Nanobody design against an Actinomycetes transferase

The target is a transferase from Actinomycetes, possibly a single domain of it: MGIMKFLAEAPPSIRWRLAKAVTTIVYRRAFRALGGGTVVVKPLVLRGVERISLGKRCAIYEGAWLATEEGGNLAVGDDVYLGHDVHLHALDDVTVGSGCVIADGAYIGSSTHLQGDLSTVHGTGPIRIGDRCFIGQRAIILGGVSIGDGAVVGAGSVVTRDVPAGATVGGAPARVLAGRLLNQLDRSGSTGR

The starting nanobody, numbered sequentially along its chain: QVQLVESGGGLVQAGGSLRLSCAASGFTISDYNMAWYRQAPGKEREWVAAISSYKGSKKYADSVKGRFTISRDNAKNTVYLQMNSLKPEDTAVYYCYVLRIREYWGQGTQVTVSA

Co-folded model of the target and the binder:
């Protein structure tokens, strides 16, 4: 009885050790690049991994969808957290800078369908996410968008235009939000000075 | 070692044209997507144009579509940005960009468009 409860509630260290082994044995050899200390935990979809580069000490949690198409490259910097069910799709290039947190269920995709043609998928331009950004839960980042260093994208936002460095944006379409940056980031005291 | 060296910037009157070049070394440009970004004073770096390693498709930011053309010469390992009908709001430092394992940027070339 206690053994079954223990197994059902398995400590995070056991799951991480297994994921470390799979990452080292399989993913490191399959990805274009995969830095030391990075762990990929039970991804839902891996596609085009020869065009995916992951930096050092990243944590990619369960359900991740990491996909590249021909002509699309995905690069993630060092010390990046990808939460559960995060979806990164590169039909054009997608970059996530170092020190970023991409919260659960966020979608970062450089692709769309042409108007009136649902049979084909087209790149809409590269996505660049700078260093030390926070991308909120279930946020959507569209192609051709650059997000400046230290920016905060609020949960559920749809980002269709560039986000200035250090800005906080929210909504659909996302807009700069006065005052919320200080309240939501108060956990760190400041964003990097 | 990867290097990107931009050239062709300068001062031009509104309505004029410039052609920027990006000479690449340390890799073959036809294997990677190549792009141009620009940064105006006091603004963030923004995407301008890209040319894909896959089928050579070209894409442009809305602000430059119809006026700028990206191209490449694989034999010279060089990417170009033809800028026509220039406006003062095109004034910026223009950067050549490639994503390989990580991002690589050129040093930039200044474009100044006078009224």
């Amino acid at each position: 009885m206690g053994i079954m409860k223990f197994l059902a509630e398995a400590p995070p260290s056991i799951r991480w050790r297994l994921a470390k082994a799979v990452t080292t044995i399989v993913y490191r050899r399959a990805f274009r690049a995969l830095g030391g200390g990075t762990v990929v935990v039970k991804p839902l979809v891996l596609r085009g991994v020869e065009r995916i580069s992951l930096g050092k000490r990243c944590a990619i949690y369960e359900g991740a969808w990491l996909a590249t198409e021909e002509g699309g490259n995905l690069a993630v910097g060092d010390d990046v957290y990808l939460g559960h069910d995060v979806h990164l799709h590169a039909l054009d290039d997608v970059t996530v800078g170092s020190g970023c947190v991409i919260a659960d269920g966020a979608y970062i995709g450089s692709s769309t369908h042409l108007q009136g043609d649902l049979s084909t998928v087209h790149g809409t331009g590269p996505i660049r996410i700078g260093d030390r950004c926070f991308i909120g839960q279930r946020a959507i980042i569209l192609g051709g968008v650059s997000i400046g260093d230290g920016a905060v994208v609020g949960a559920g936002s749809v980002v269709t235009r560039d986000v200035p460095a250090g800005a906080t944006v929210g909504g659909a379409p996302a807009r700069v939000l006065a005052g919320r940056l200080l309240n939501q980031l108060d956990r760190s005291g400041s964003t990097g000075r | 070692q990867v290097q990107l060296v931009e050239s062709g910037g300068g001062l031009v009157q509104a309505g004029g044209s410039l052609r920027l070049s990006c000479a690449a070394s340390g890799f073959t440009i036809s294997d990677y997507n190549m792009a141009w970004y620009r940064q105006a004073p006091g603004k963030e770096r923004e995407w301008v144009a890209a040319i894909s390693s896959y089928k050579g498709s070209k894409k442009y930011a809305d602000s430059v579509k119809g006026r700028f053309t990206i191209s490449r010469d694989n034999a010279k390992n060089t990417v170009y940005l033809q800028m026509n009908s220039l406006k003062p709001e095109d004034t910026a430092v223009y950067y050549c960009y490639v994503l390989r394992i990580r991002e690589y940027w050129g040093q930039g070339t200044q474009v100044t468009v006078s009224a």

None of these binders has been made or tested, and all structures and binding effects are predictions.

The first candidate is Y32→V + L99→Y, and predicted binding is sharply down, with no reliable pose. In the parent sequence, Y32 in CDR1 only grazes target R32, while L99 in CDR3 rests on target N73, A75 and D93. Tyrosine may be too bulky for the leucine's place, though the two substitutions cannot be judged separately.

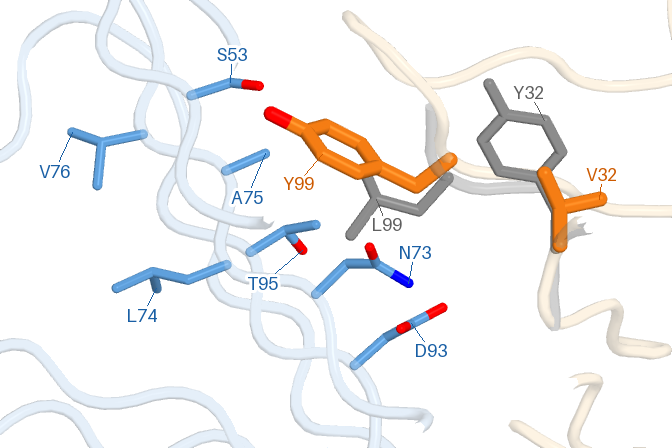
Y32→V + L99→Y overlaid on the parent pose near target N73, A75 and D93, with old side chains gray, new ones orange and target residues blue. Each close-up shows one of several predicted models, with close polar atoms joined by dashes; the text goes by what most predictions agree on, which may be fewer bonds.

For modelled binding, Y32→W + I101→T is beneficial. Tryptophan lies against target R32, which the tyrosine hardly reached, and its broad ring is a plausible partner for arginine's flat charged group. In CDR3, the smaller T101 keeps the isoleucine's contact with target R32 but loses target A33. The pair enters the parent sequence.

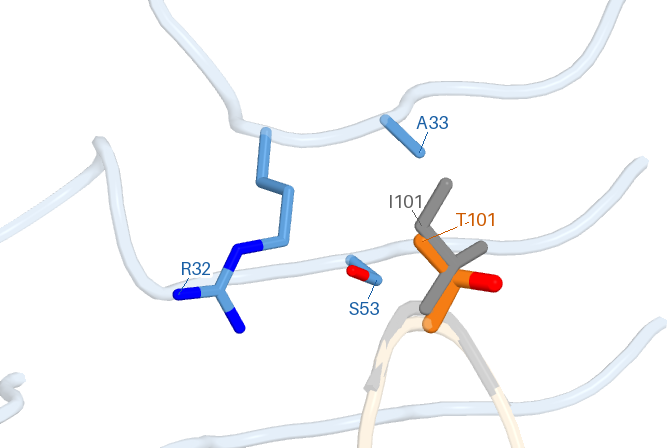
I101→T beside target R32, A33 and S53.

I29→V + S53→A is predicted to impair binding severely, and no dependable complex emerges. Binder I29 in CDR1 has no lasting target contact, and binder S53 in CDR2 just brushes target G71. These contacts do not explain the loss; a change in loop shape is one possibility.

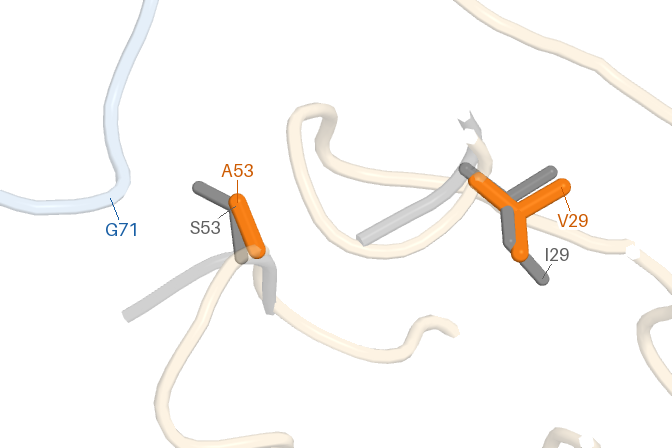
I29→V + S53→A overlaid on the parent pose near target G71.

With S52→R + R100→I, computed binding comes out weaker than for the parent sequence. Serine in CDR2 scarcely meets target G71, whereas arginine packs against it, hydrogen bonds to the backbone of target E70 and L91, and forms a salt bridge with target D92. In CDR3, I100 keeps faint contacts with target R32 and S53 and loses one with target A75. The contacts alone give little reason for the decline.

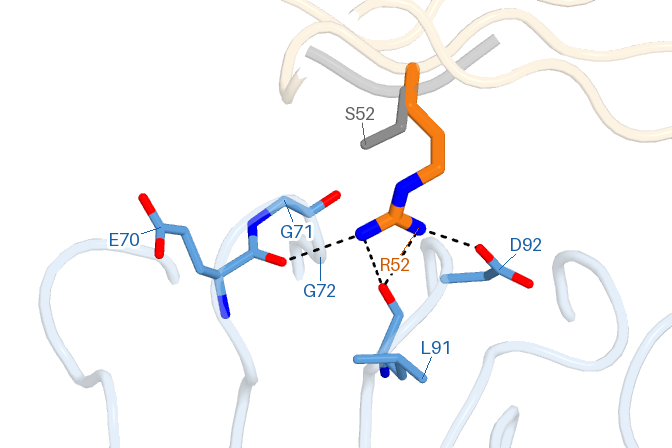
S52→R among target E70, G71, L91 and D92.

D31→S + Y54→K leaves the nanobody a much weaker predicted binder, with no trustworthy pose. D31 in CDR1 makes no consistent contact, but Y54 in CDR2 covers target E70 and G71. Removing that ring may leave CDR2 with too little hold on this target loop.

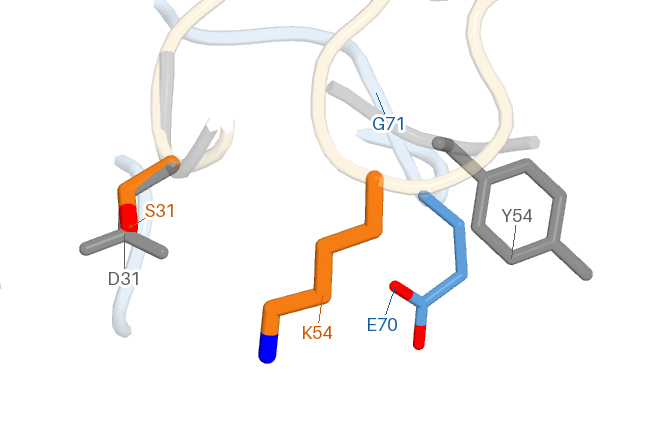
D31→S + Y54→K overlaid on the parent pose near target E70 and G71.

For S52→R + K55→N, the call is that predicted binding is down. R52 again pairs with target D92, packs on target G71 and L91, and hydrogen bonds to the L91 backbone. Binder position 55 in CDR2 stays clear of the target as either residue, so the contacts leave this drop unexplained.

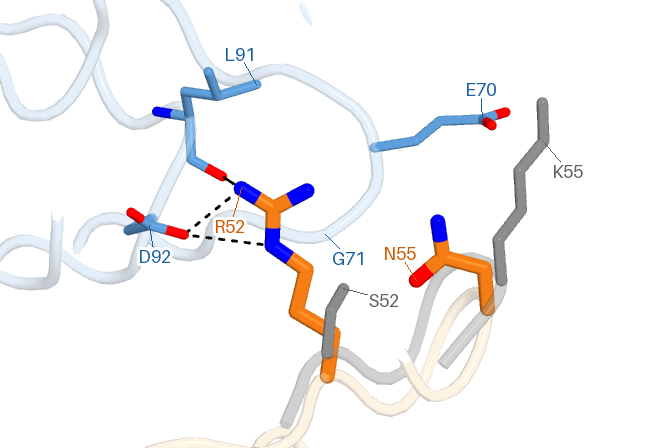
S52→R + K55→N with target E70, G71, L91 and D92.

S52→R + Y54→K is beneficial for predicted binding, and both substitutions join the parent sequence. R52 bonds to the backbone of target E70 and L91, packs on target G71 and L91, and bridges to target D92. K54 gives up the tyrosine's contacts and makes no stable ones of its own. Each substitution has fared poorly with other partners, which suggests that they depend on each other: arginine may take over the hold on the target loop, and may sit better without the ring nearby.

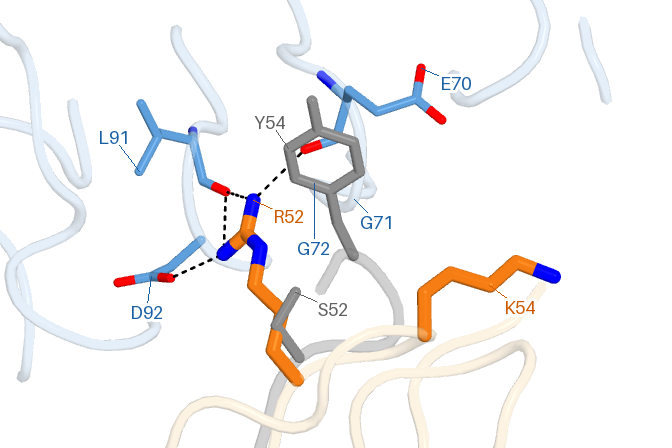
S52→R + Y54→K with target E70, G71, L91 and D92.

N33→K + L99→W greatly impairs modelled binding, leaving the pose uncertain. N33 in CDR1 hydrogen bonds to target D93 and the backbone of target G71, and L99 fits against target N73, A75, D93 and T95. Lysine suits an aspartate in charge but is probably too long to reproduce those bonds, and tryptophan may crowd the leucine's site.

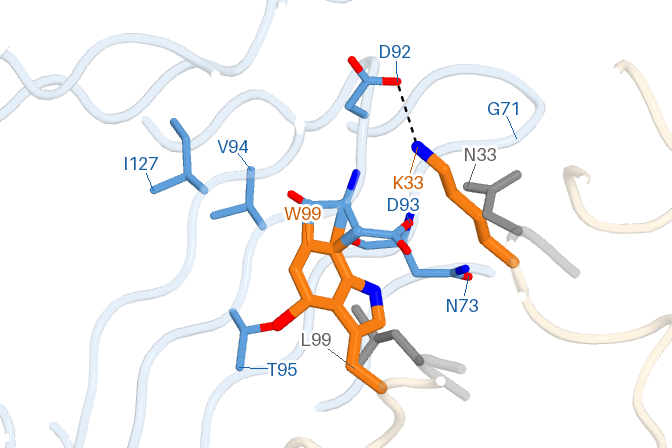
N33→K + L99→W near target G71, N73, D93 and T95.

With D31→S + Y97→W, predicted binding comes out stronger, and the pair is carried forward. Binder position 31 still has no steady contact. At the base of CDR3, Y97 touches only target R128, while W97 also reaches target D93 and P126. The wider ring is the likelier source of the gain, although removing an acidic residue could also contribute.

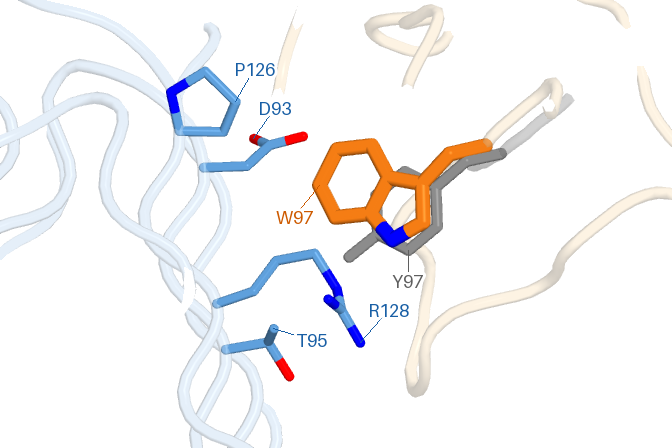
Y97→W against target D93, P126 and R128.

R52→I + S53→G makes for a far weaker binder in the model, without a settled pose. Isoleucine cannot supply the arginine's salt bridge to target D92 or its hydrogen bonds to target E70 and L91. Glycine at binder position 53 may also loosen CDR2.

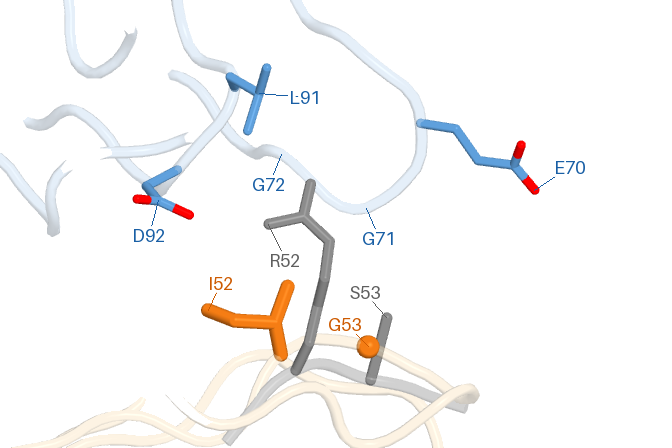
R52→I + S53→G overlaid on the parent pose near target E70, L91 and D92.

The prediction for R52→G + T101→S is that binding is far down, and the complex cannot be placed reliably. Glycine removes the whole arginine side chain, while serine trims a methyl from the residue touching target R32. Small serine served at binder position 52 while Y54 was present, so the arginine may matter most once that ring is gone.

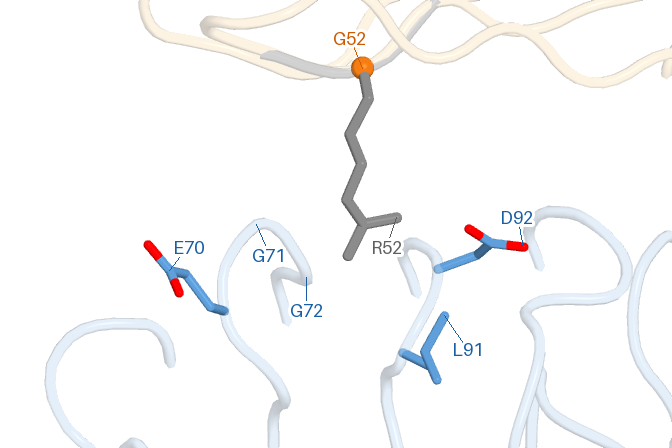
R52→G overlaid on the parent pose near target E70, G71, L91 and D92.

For computed binding, K59→N + L99→R is very harmful, and no credible pose results. K59 in CDR2 packs on target D92 and G123 and forms a salt bridge with D92, which short, neutral asparagine cannot make. Arginine puts a long, charged chain where compact leucine fits. Either change could be responsible.

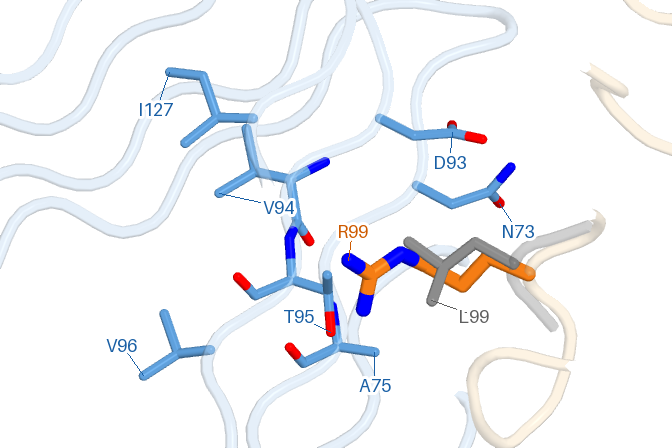
L99→R overlaid on the parent pose near target N73, A75, D93 and T95.

N33→E + W97→H is expected to impair binding heavily, with no well-defined pose. Glutamate, like lysine, is longer than N33 and may miss its hydrogen bonds, and it also brings negative charge toward target D93. Histidine offers less surface than tryptophan to span target D93, P126 and R128.

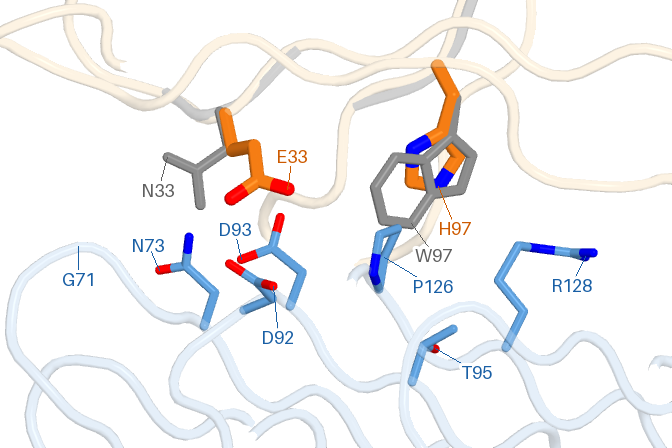
N33→E + W97→H overlaid on the parent pose near target G71, D93, P126 and R128.

With R52→L + S53→V, modelled binding comes out far weaker than for the parent sequence, and no placement is convincing. Leucine has bulk but no charge or hydrogen bond donors for target D92 and the nearby backbone. Valine adds branching where binder S53 skims target G71, and its share of the loss is unknown.

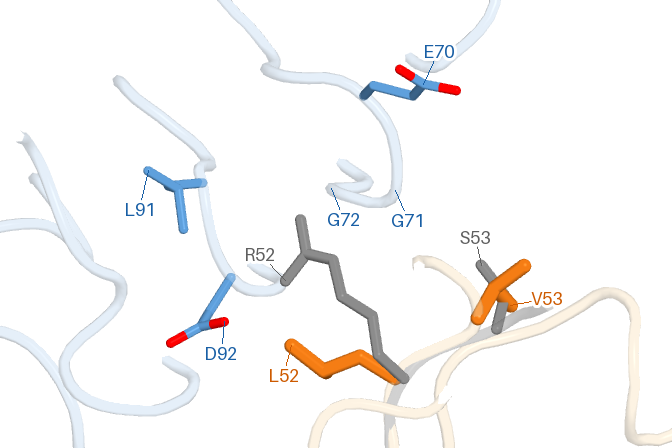
R52→L + S53→V overlaid on the parent pose near target E70, G71, L91 and D92.

S53→A + W97→S leaves the nanobody a weaker predicted binder. A53 loses the light touch on target G71, and S97 keeps none of the tryptophan's contacts. The binder's framework contacts shift too: Y37 leaves target R128, and E44 trades target P164 and A165 for a salt bridge with R128. The large ring probably helps hold this side of the interface in place.

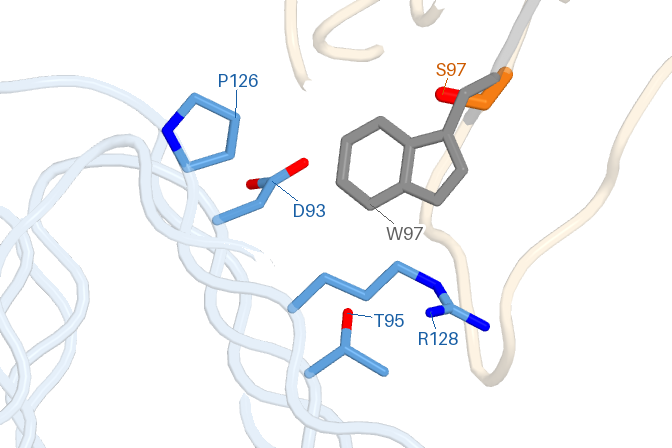
W97→S near target D93, P126 and R128.

The best design carries D31→S + Y32→W + S52→R + Y54→K + Y97→W + I101→T. It is predicted to bind far better than the starting nanobody, with a confidently modelled interface: QVQLVESGGGLVQAGGSLRLSCAASGFTISSWNMAWYRQAPGKEREWVAAIRSKKGSKKYADSVKGRFTISRDNAKNTVYLQMNSLKPEDTAVYYCWVLRTREYWGQGTQVTVSA

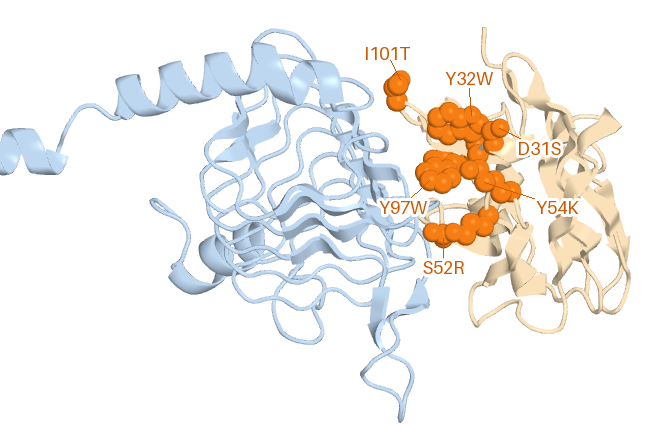
The final complex, with the target pale blue, the binder pale orange and side chains that differ from the start as orange spheres.

The predictions favor a binder that meets target D92 with long, positive side chains at positions 52 and 59, with R52 alongside K54 and also bonding to the target backbone. They favor a short amide at binder position 33 for target G71 and D93, and compact leucine at 99. Large aromatic rings suit the target's arginines: binder W32, together with T101, at target R32, and binder W97 at target R128. Binder Y37, E103 and W105 also surround target R128, while binder E44 and W47 rest on target P164 and P126 respectively, though none of these is varied here.

The predictions argue against bulkier residues at binder position 99, long charged ones at 33, small ones at 97, and dropping Y54 without R52 in place. Because every candidate changes two residues, these preferences are inferred from pairs, and extra contacts alone do not guarantee better predicted binding.